Target, cyanophycinase from Chloroflexota: MLNNIFLVGGGEFKKECTNMDTWVLDKTNSVDPLVAIVPTAASHESPHKAAENGCSHFEQIGAKTTVPMILNRLDAFNEYKLNQLSQADLIYFTGGNPQHLLDTITGTPIEAVLKQGLKNGVIVAGSSAGAMIMGSDMRYQGWRKSLGICDRLAVLPHHENSNPESVLKNFSDKLKSGLNMIGLSASTGVFIDNGKGNVLGNGIVTTYRLNEYNQFRSGEQFQY

Starting design, a 64-residue minibinder: MIDPEKYFSPKQIAFLREVIEENGGNIDPDELYNIALEKGFWADYYDDDGESISLYELIDELLQ

Here is the predicted structure of the unmutated complex.
């Protein structure tokens, strides 16, 4: 059963995310949780400021924070940064450039740290680009394989204004092949626990399977 | 106020405006968003204060 995955549609670290992120922090195994903010997807803009915003946000809701500043593939092999990740109770990947994020961590020790962390009860979270990489496939300059942490899944971020009927039409071949999709609104997320998606935040989560979609709001659950 | 020209290069702006014009000046924001991702625009951008701005927000502003 897929456990301890937190997928956010975008808008991370904004006030609208406070209740959702507090709820997720309560799911850690720690009374004094440590959150690692990983700004890799923001590498080409303001990664330090994006990380500072994440730290301020999570500290305001009672977590300690650390910033493994992984900006390129060399950083993804750095023992100090790998240790920062392995000590965290929640690992949070920011939004930004999804291809750079995937290229930076694919085939590096980061993947093993994430997989071992999940087995040990660590929450692995991602927003926008950070959520896109968690699936088996992502839509970015075509369809490409991603980390495969979530089997047979593609995440569609920033989904609040998308037309579900258009998604069914445009991605019919992928859906028919057995790829499922989850559309996530900004400041909205899904916490996957024991094979169930718990919907959090202020927006809509849309699930796509075969030729159907279903929509859910905060407090609702769906079978992953 | 969000200004797409702060985040996109001149070539990127020209590409988006050409796509808009080729669609009669009236393209679904979600369609243009997906075209932009296909062209290699990023999913999120960051202002000088480290606050995120989505590709969708920038596209939506450009279509105003």
């Amino acid at each position: 059963m897929l456990n301890n995955i937190f997928l956010v549609g975008g808008g991370e670290f904004k006030k609208e995310c406070t209740n959702m992120d507090t709820w997720v922090l309560d799911k850690t195994n720690s009374v004094d949780p440590l959150v690692a903010i990983v700004p890799t997807a923001a590498s080409h803009e303001s990664p330090h400021k994006a990380a500072e915003n994440g730290c301020s946000h999570f500290e305001q809701i009672g977590a300690k924070t650390t910033v493994p500043m992984i900006l390129n593939r060399l950083d993804a092999f750095n023992e100090y940064k790998l240790n920062q990740l392995s000590q965290a109770d929640l690992i949070y990947f920011t939004g930004g450039n999804p291809q750079h994020l995937l290229d930076t961590i694919t085939g590096t020790p980061i993947e093993a740290v994430l997989k071992q962390g999940l087995k040990n009860g660590v929450i692995v979270a991602g927003s926008s680009a950070g959520a896109m990489i968690m699936g088996s496939d992502m839509r970015y300059q075509g369809w490409r394989k991603s980390l495969g942490i979530c089997d047979r899944l593609a995440v569609l971020p920033h989904h609040e204004n998308s037309n579900p009927e258009s998604v069914l039409k445009n991605f019919s071949d992928k859906l028919k092949s057995g790829l499922n999709m989850i559309g996530l609104s900004a400041s909205t997320g899904v916490f996957i626990d024991n094979g169930k998606g718990n919907v959090l935040g202020n927006g809509i989560v849309t699930t796509y399977r075969l030729n159907e979609y279903n929509q859910f709001r905060s407090g609702e659950q769906f079978q992953y | 106020m969000i200004d797409p020209e702060k985040y996109f290069s001149p070539k990127q702006i020209a590409f988006l405006r050409e796509v808009i014009e080729e669609n009669g000046g009236n393209i679904d924001p979600d369609e243009l968003y997906n075209i932009a991702l296909e062209k290699g625009f990023w999913a999120d951008y960051y202002d000088d204060d480290g606050e995120s701005i989505s590709l969708y927000e920038l596209i939506d502003e450009l279509l105003q």

The site consisted largely of target loops, including G95 to N97, Y140 to G142 and P157 to N163, with helical residues K49, A50 and N53 also taking part. The binder met it with its second and third helices, two strands and their connecting loops. Every structure and outcome described here was computed, and none came from a measurement.

The first design substituted Y to N at position 33, L to V at position 37 and D to F at position 49, for a large predicted loss against the start. In the binder's second helix, Y33 had grazed target P157 and H158, and L37 had rested against target Y140. The backbone of binder loop residue D49 had hydrogen-bonded to target N53. The variant could not be placed reliably, and no single substitution could be blamed. The starting sequence remained the working design.

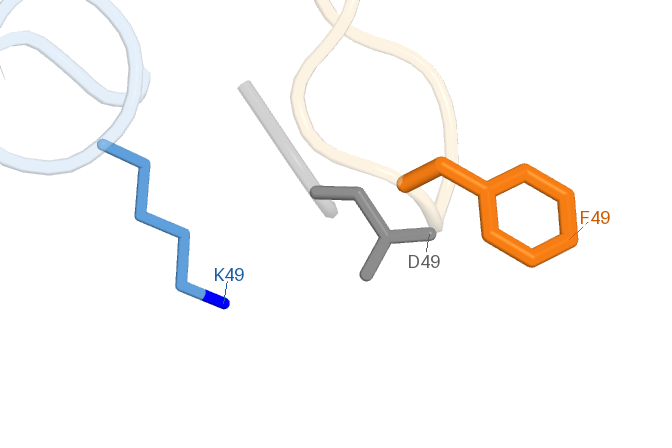
D to F at position 49 near target K49, overlaid on the earlier pose, with the old side chain gray, the new one orange and the target blue. Dashes in these pictures mark polar contacts in a single prediction; some don't hold up in repeat predictions, and the text doesn't count them.

Changing W to S at position 42 and S to T at position 52 was predicted to boost binding. The binder's bulky loop residue W42 had lain against target H44, E45 and N97, whereas serine reached only N97. In the second strand, binder T52 kept the backbone hydrogen bond to target K14 and, being one methyl group larger, added contact with target E12. Binder D44 and Y46 lost some hydrogen bonds, so the contacts did not fully explain the gain. Both substitutions entered the working design.

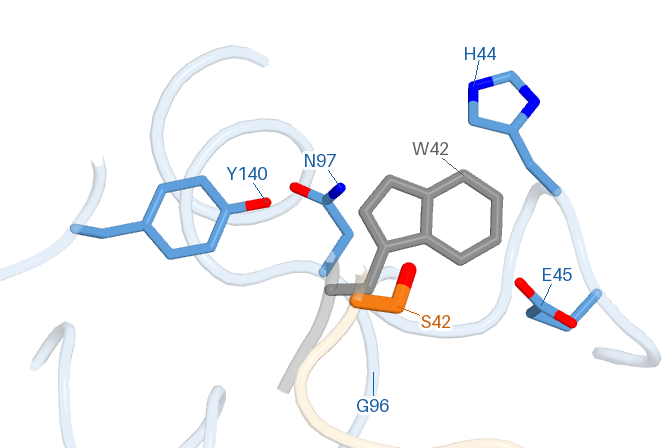
W to S at position 42, with target H44, E45 and N97.

A design with only Y to I at position 45 was much less likely to bind, by the model. The tyrosine, in the binder's first strand, had leaned on target E45, and the isoleucine variant had no dependable pose. Isoleucine generally suits strands, which suggested that the ring's reach or shape mattered, either at the interface or within the binder.

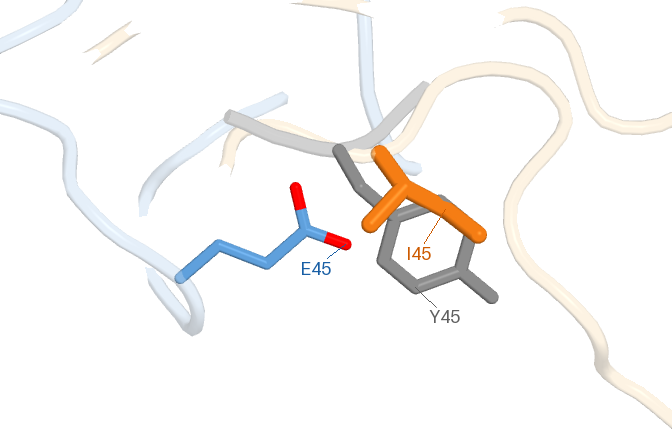
Y to I at position 45, beside target E45.

Pairing G to F at position 40 with Y to L at position 56 was predicted to destabilize the complex severely. Binder loop residue G40 had made a backbone hydrogen bond to target Y140, while phenylalanine only skimmed Y140 and Q141. In the binder's third helix, leucine left faint contacts where Y56 had packed against target N161. The loop may have needed glycine's backbone freedom, or the helix an aromatic ring. New contacts elsewhere did not compensate, and the pair was dropped.

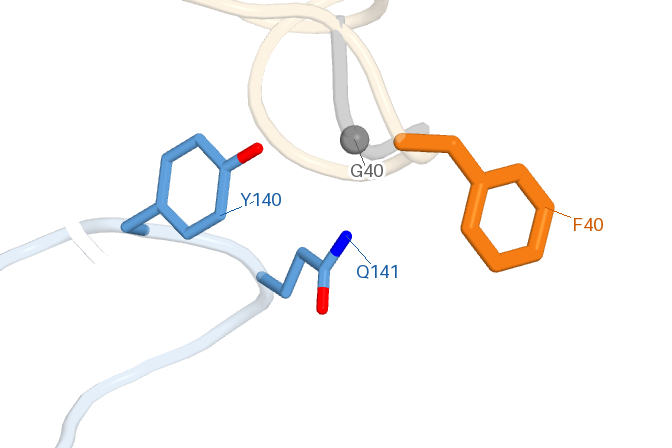
G to F at position 40, with target Y140 and Q141.

The next design combined Y to L at position 46 with E to M at position 51 and was predicted to diminish binding sharply. Binder Y46, in the first strand, had nestled against target A42, E45 and A50 and hydrogen-bonded to the backbone of target G95. Binder E51, in the second strand, had hardly reached target K14 and N53. No trustworthy pose emerged, but losing tyrosine's ring and hydroxyl seemed the likelier cause.

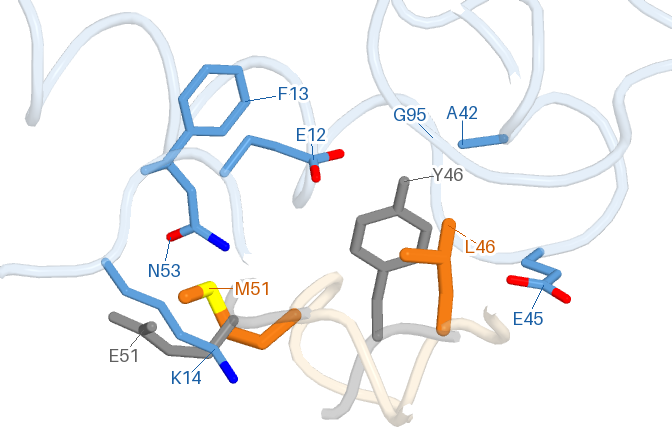
Y to L at position 46 and E to M at position 51, with target K14, A42, E45, N53 and G95.

Together, D to E at position 30, E to D at position 38 and Y to W at position 56 gave a predicted gain. In the second helix, binder D30 had only brushed target N161 and S162, whereas the longer glutamate hydrogen-bonded to S162 and the backbone of N163. Binder D38 gave up packing against target Q141 but kept the salt bridge to R139 and the hydrogen bond to the G142 backbone. Binder W56 retained contact with target N161 and added packing and a hydrogen bond to the backbone at H158, as suits a broad ring with an NH donor. Further hydrogen bonds joined binder L37, S42 and D44 to target Q141, N97 and G96, respectively. All three substitutions were carried forward, their separate contributions unknown.

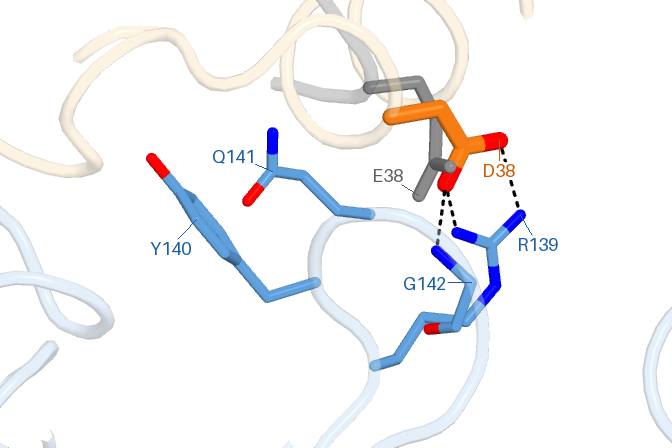
E to D at position 38, with target R139, Q141 and G142.

Substituting L to E at position 37, A to S at position 43 and Y to Q at position 45 was predicted to be highly damaging. Binder L37 had contacted target Y140 and shared a backbone hydrogen bond with Q141. Binder loop residue A43 had bonded likewise to target G96, while binder Y45 had only lightly met target E45. The variant's placement was uncertain. Added polarity, especially a charge beside the target's tyrosine ring, was one possible cause.

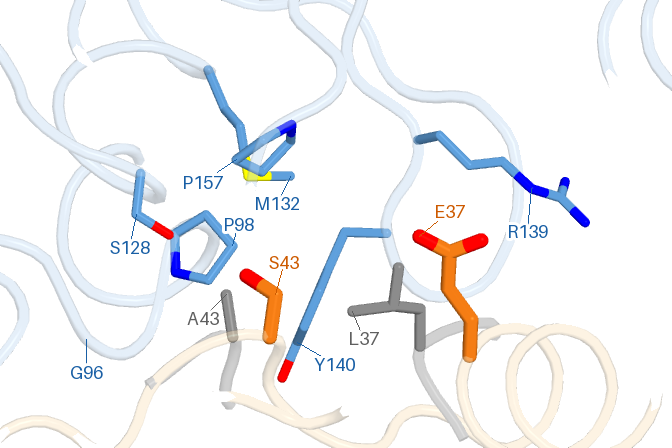
A to S at position 43 and L to E at position 37, with target G96, P98, M132 and Y140.

On its own, F to V at position 41 brought a predicted loss. This binder loop position kept its backbone hydrogen bond to target Y140, but binder D44 no longer packed against target G96. The phenyl ring may therefore have helped indirectly, by shaping the loop, and it stayed in the working design.

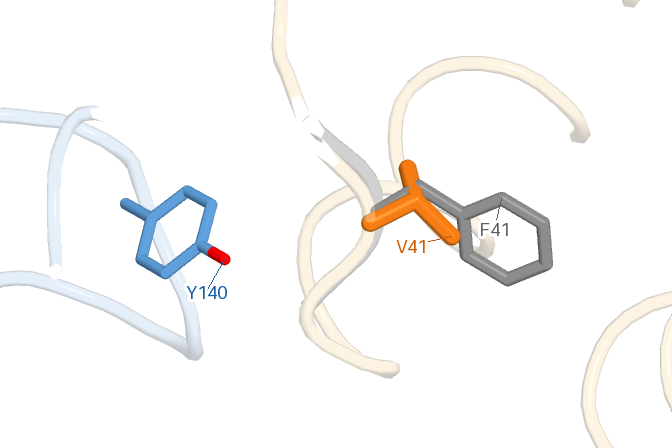
F to V at position 41, beside target Y140.

With Y to H at position 33, D to H at position 38 and S to E at position 42, the design was far less likely to bind, by the model. Binder Y33 had made only glancing contact with target P157, but binder D38 had engaged target R139 and G142, and binder S42 had hydrogen-bonded to target N97. There was no credible pose to inspect. Removing the acid at 38 or introducing one near target E45 might have contributed.

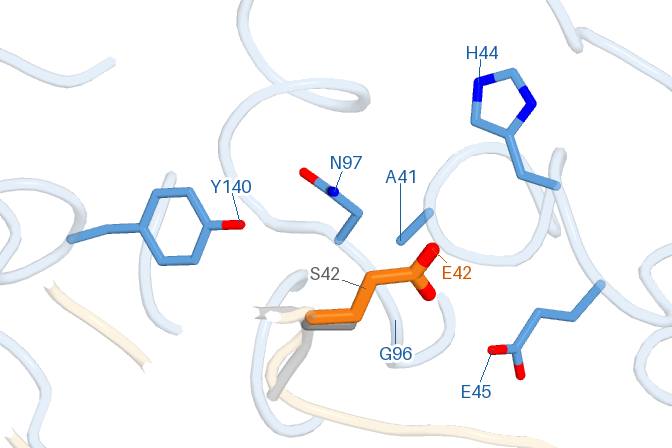
S to E at position 42, with target H44, E45 and N97.

L to A at position 37, made alongside D to E at position 48, produced a large predicted loss. Both binder positions kept their backbone hydrogen bonds, 37 to target Q141 and loop position 48 to target K49. Alanine, however, lost leucine's packing against target Y140. Reduced nonpolar bulk was a plausible explanation, although the glutamate could not be ruled out.

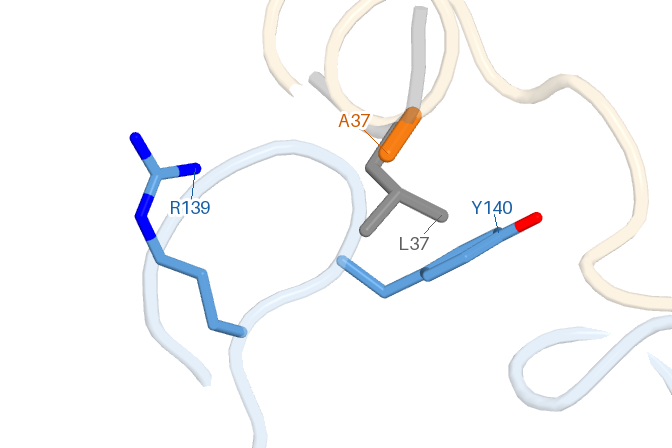
L to A at position 37, with target R139 and Y140.

Another design joined E to R at position 30 with Y to L at position 46, a pairing predicted to destabilize the complex greatly. Arginine abandoned target S162 and N163 for the backbones of H158 and E160, and binder W56 traded its hold on target H158 and N161 for contact with E160. Binder L46 touched target E45 and S46 but lost tyrosine's hydrogen bonds and its packing against target A42, A50 and G95. Both designs containing L46 had thus fared badly, which pointed to a need for tyrosine without isolating it.

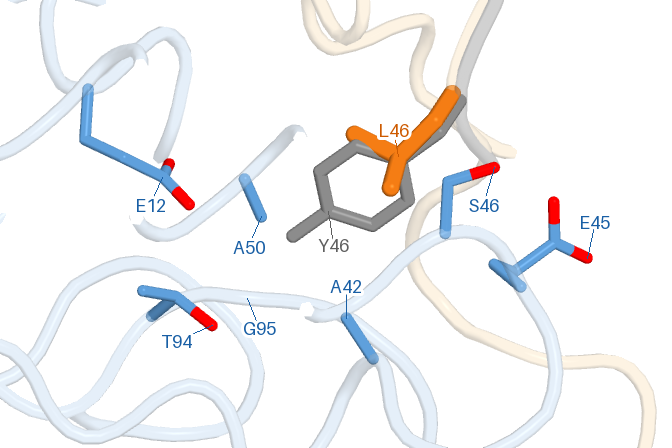
Y to L at position 46, with target A42, E45, S46, A50 and G95.

Introducing L to F at position 37 and A to E at position 43 was predicted to diminish binding steeply. Phenylalanine spread across target M132, R139 and Y140 but lost the backbone bond to Q141. Binder E43 preserved the backbone bond to target G96. Elsewhere, binder E30 lost its contacts with target S162 and N163, and binder D44 came close to the like-charged target E12. The larger side chains may have shifted the binder at a cost that outweighed the wider packing.

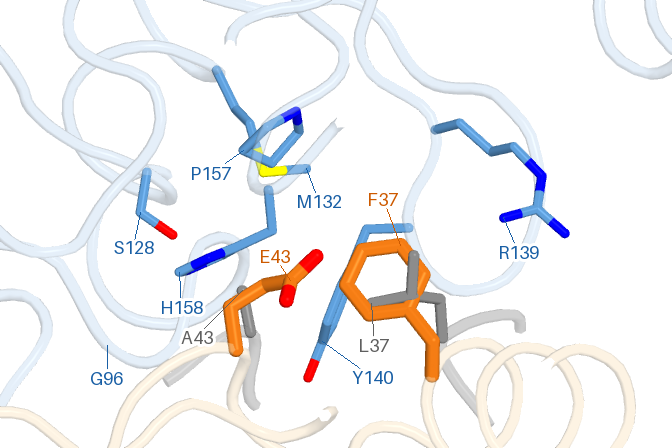
A to E at position 43 and L to F at position 37, with target G96, M132, R139 and Y140.

The single substitution A to P at position 43 was predicted to be advantageous. Proline, which has no backbone NH, replaced alanine's hydrogen bond to target G96 with packing against target P98, and binder D44 gained packing against target H158. In exchange, binder E30 and F41 lost hydrogen bonds to target S162 and Y140, respectively, and binder L37 lost its packing against that tyrosine. A nonpolar fit and a stiffer loop may have more than repaid these losses. P43 joined the working design.

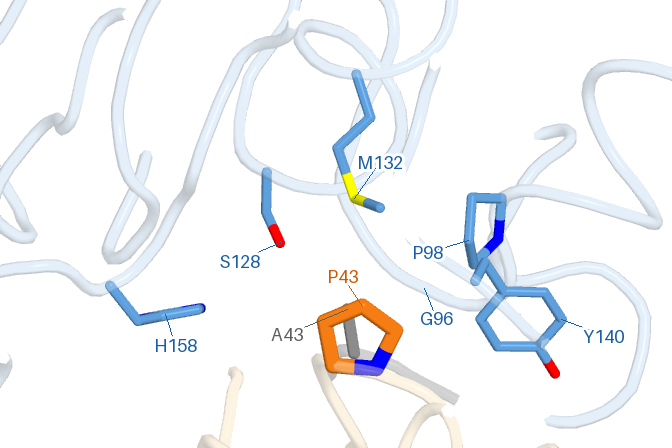
A to P at position 43, with target G96, P98 and H158.

Changing D to N at position 38 was predicted to be tolerated, with essentially no change. The neutral amide lost the salt bridge to target R139 but kept the hydrogen bond to the backbone of target G142, suggesting that the charge was dispensable here. The working design retained D38.

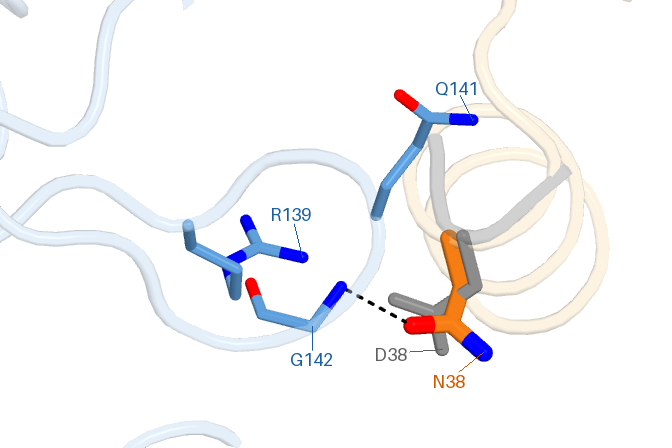
D to N at position 38, with target R139, Q141 and G142.

A design carrying D to E at position 38, D to N at position 44 and W to F at position 56 showed a predicted loss. Binder E38 kept aspartate's interactions and added contact with target Q141. In the first strand, binder D44 had hydrogen-bonded to target S128 and H158, while asparagine made only marginal contacts. Binder F56 still lay against target H158 and N161 but had no ring NH to offer the H158 backbone. The missing hydrogen bonds probably outweighed the contacts gained, though the effects at 44 and 56 could not be separated. None of these substitutions was kept.

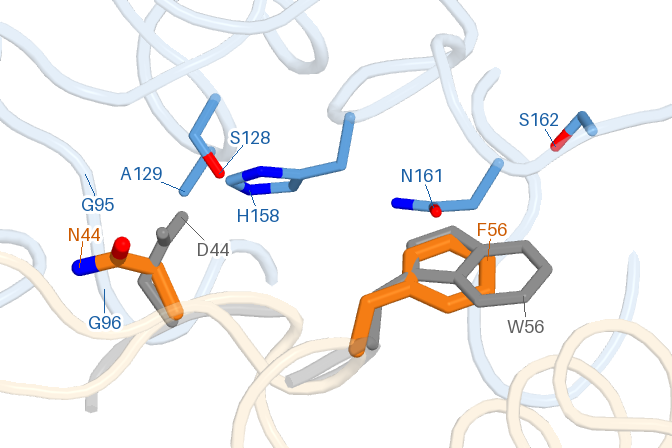
D to N at position 44 and W to F at position 56, with target S128, H158 and N161.

The best design overall carried E30, D38, S42, P43, T52 and W56, for a large predicted gain over the start: MIDPEKYFSPKQIAFLREVIEENGGNIDPEELYNIALDKGFSPDYYDDDGETISLWELIDELLQ

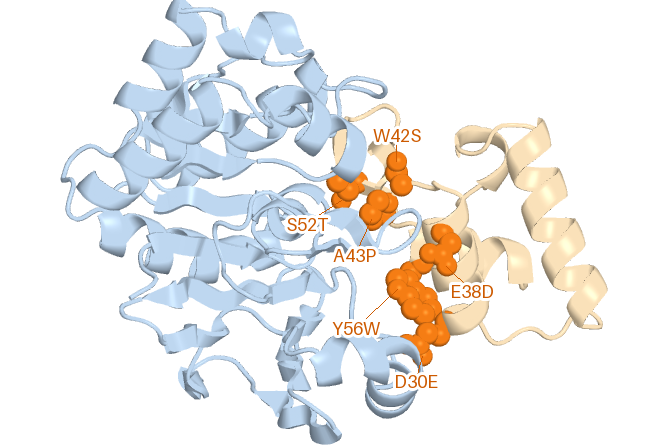
The final complex, with the target pale blue, the binder pale orange and side chains that differ from the start as orange spheres.

The predictions favored a binder with tyrosine at 46, fitted against target A42, E45, A50 and G95, aspartate at 44, bonded to target S128 and H158, and tryptophan at 56, against target H158 and N161. Glutamate at 30 reached target S162 and N163, and a small polar serine at 42 met target N97. These preferences were inferred from contacts and combined substitutions. Single substitutions supported proline at 43, beside target P98, and aromatic rings at 41 and 45, while position 38 accepted either an acid or its amide for bonding to the backbone of target G142.

The predictions also favored keeping binder G40 and L37, whose backbones bonded to target Y140 and Q141. Every design that replaced either showed a large predicted loss, though always with other substitutions present. The changes to avoid, by the model, were chiefly those that put branched aliphatic side chains in place of the binder's rings at 41, 45, 46 and 56, or that gave up the hydrogen bonds to target S128 and H158.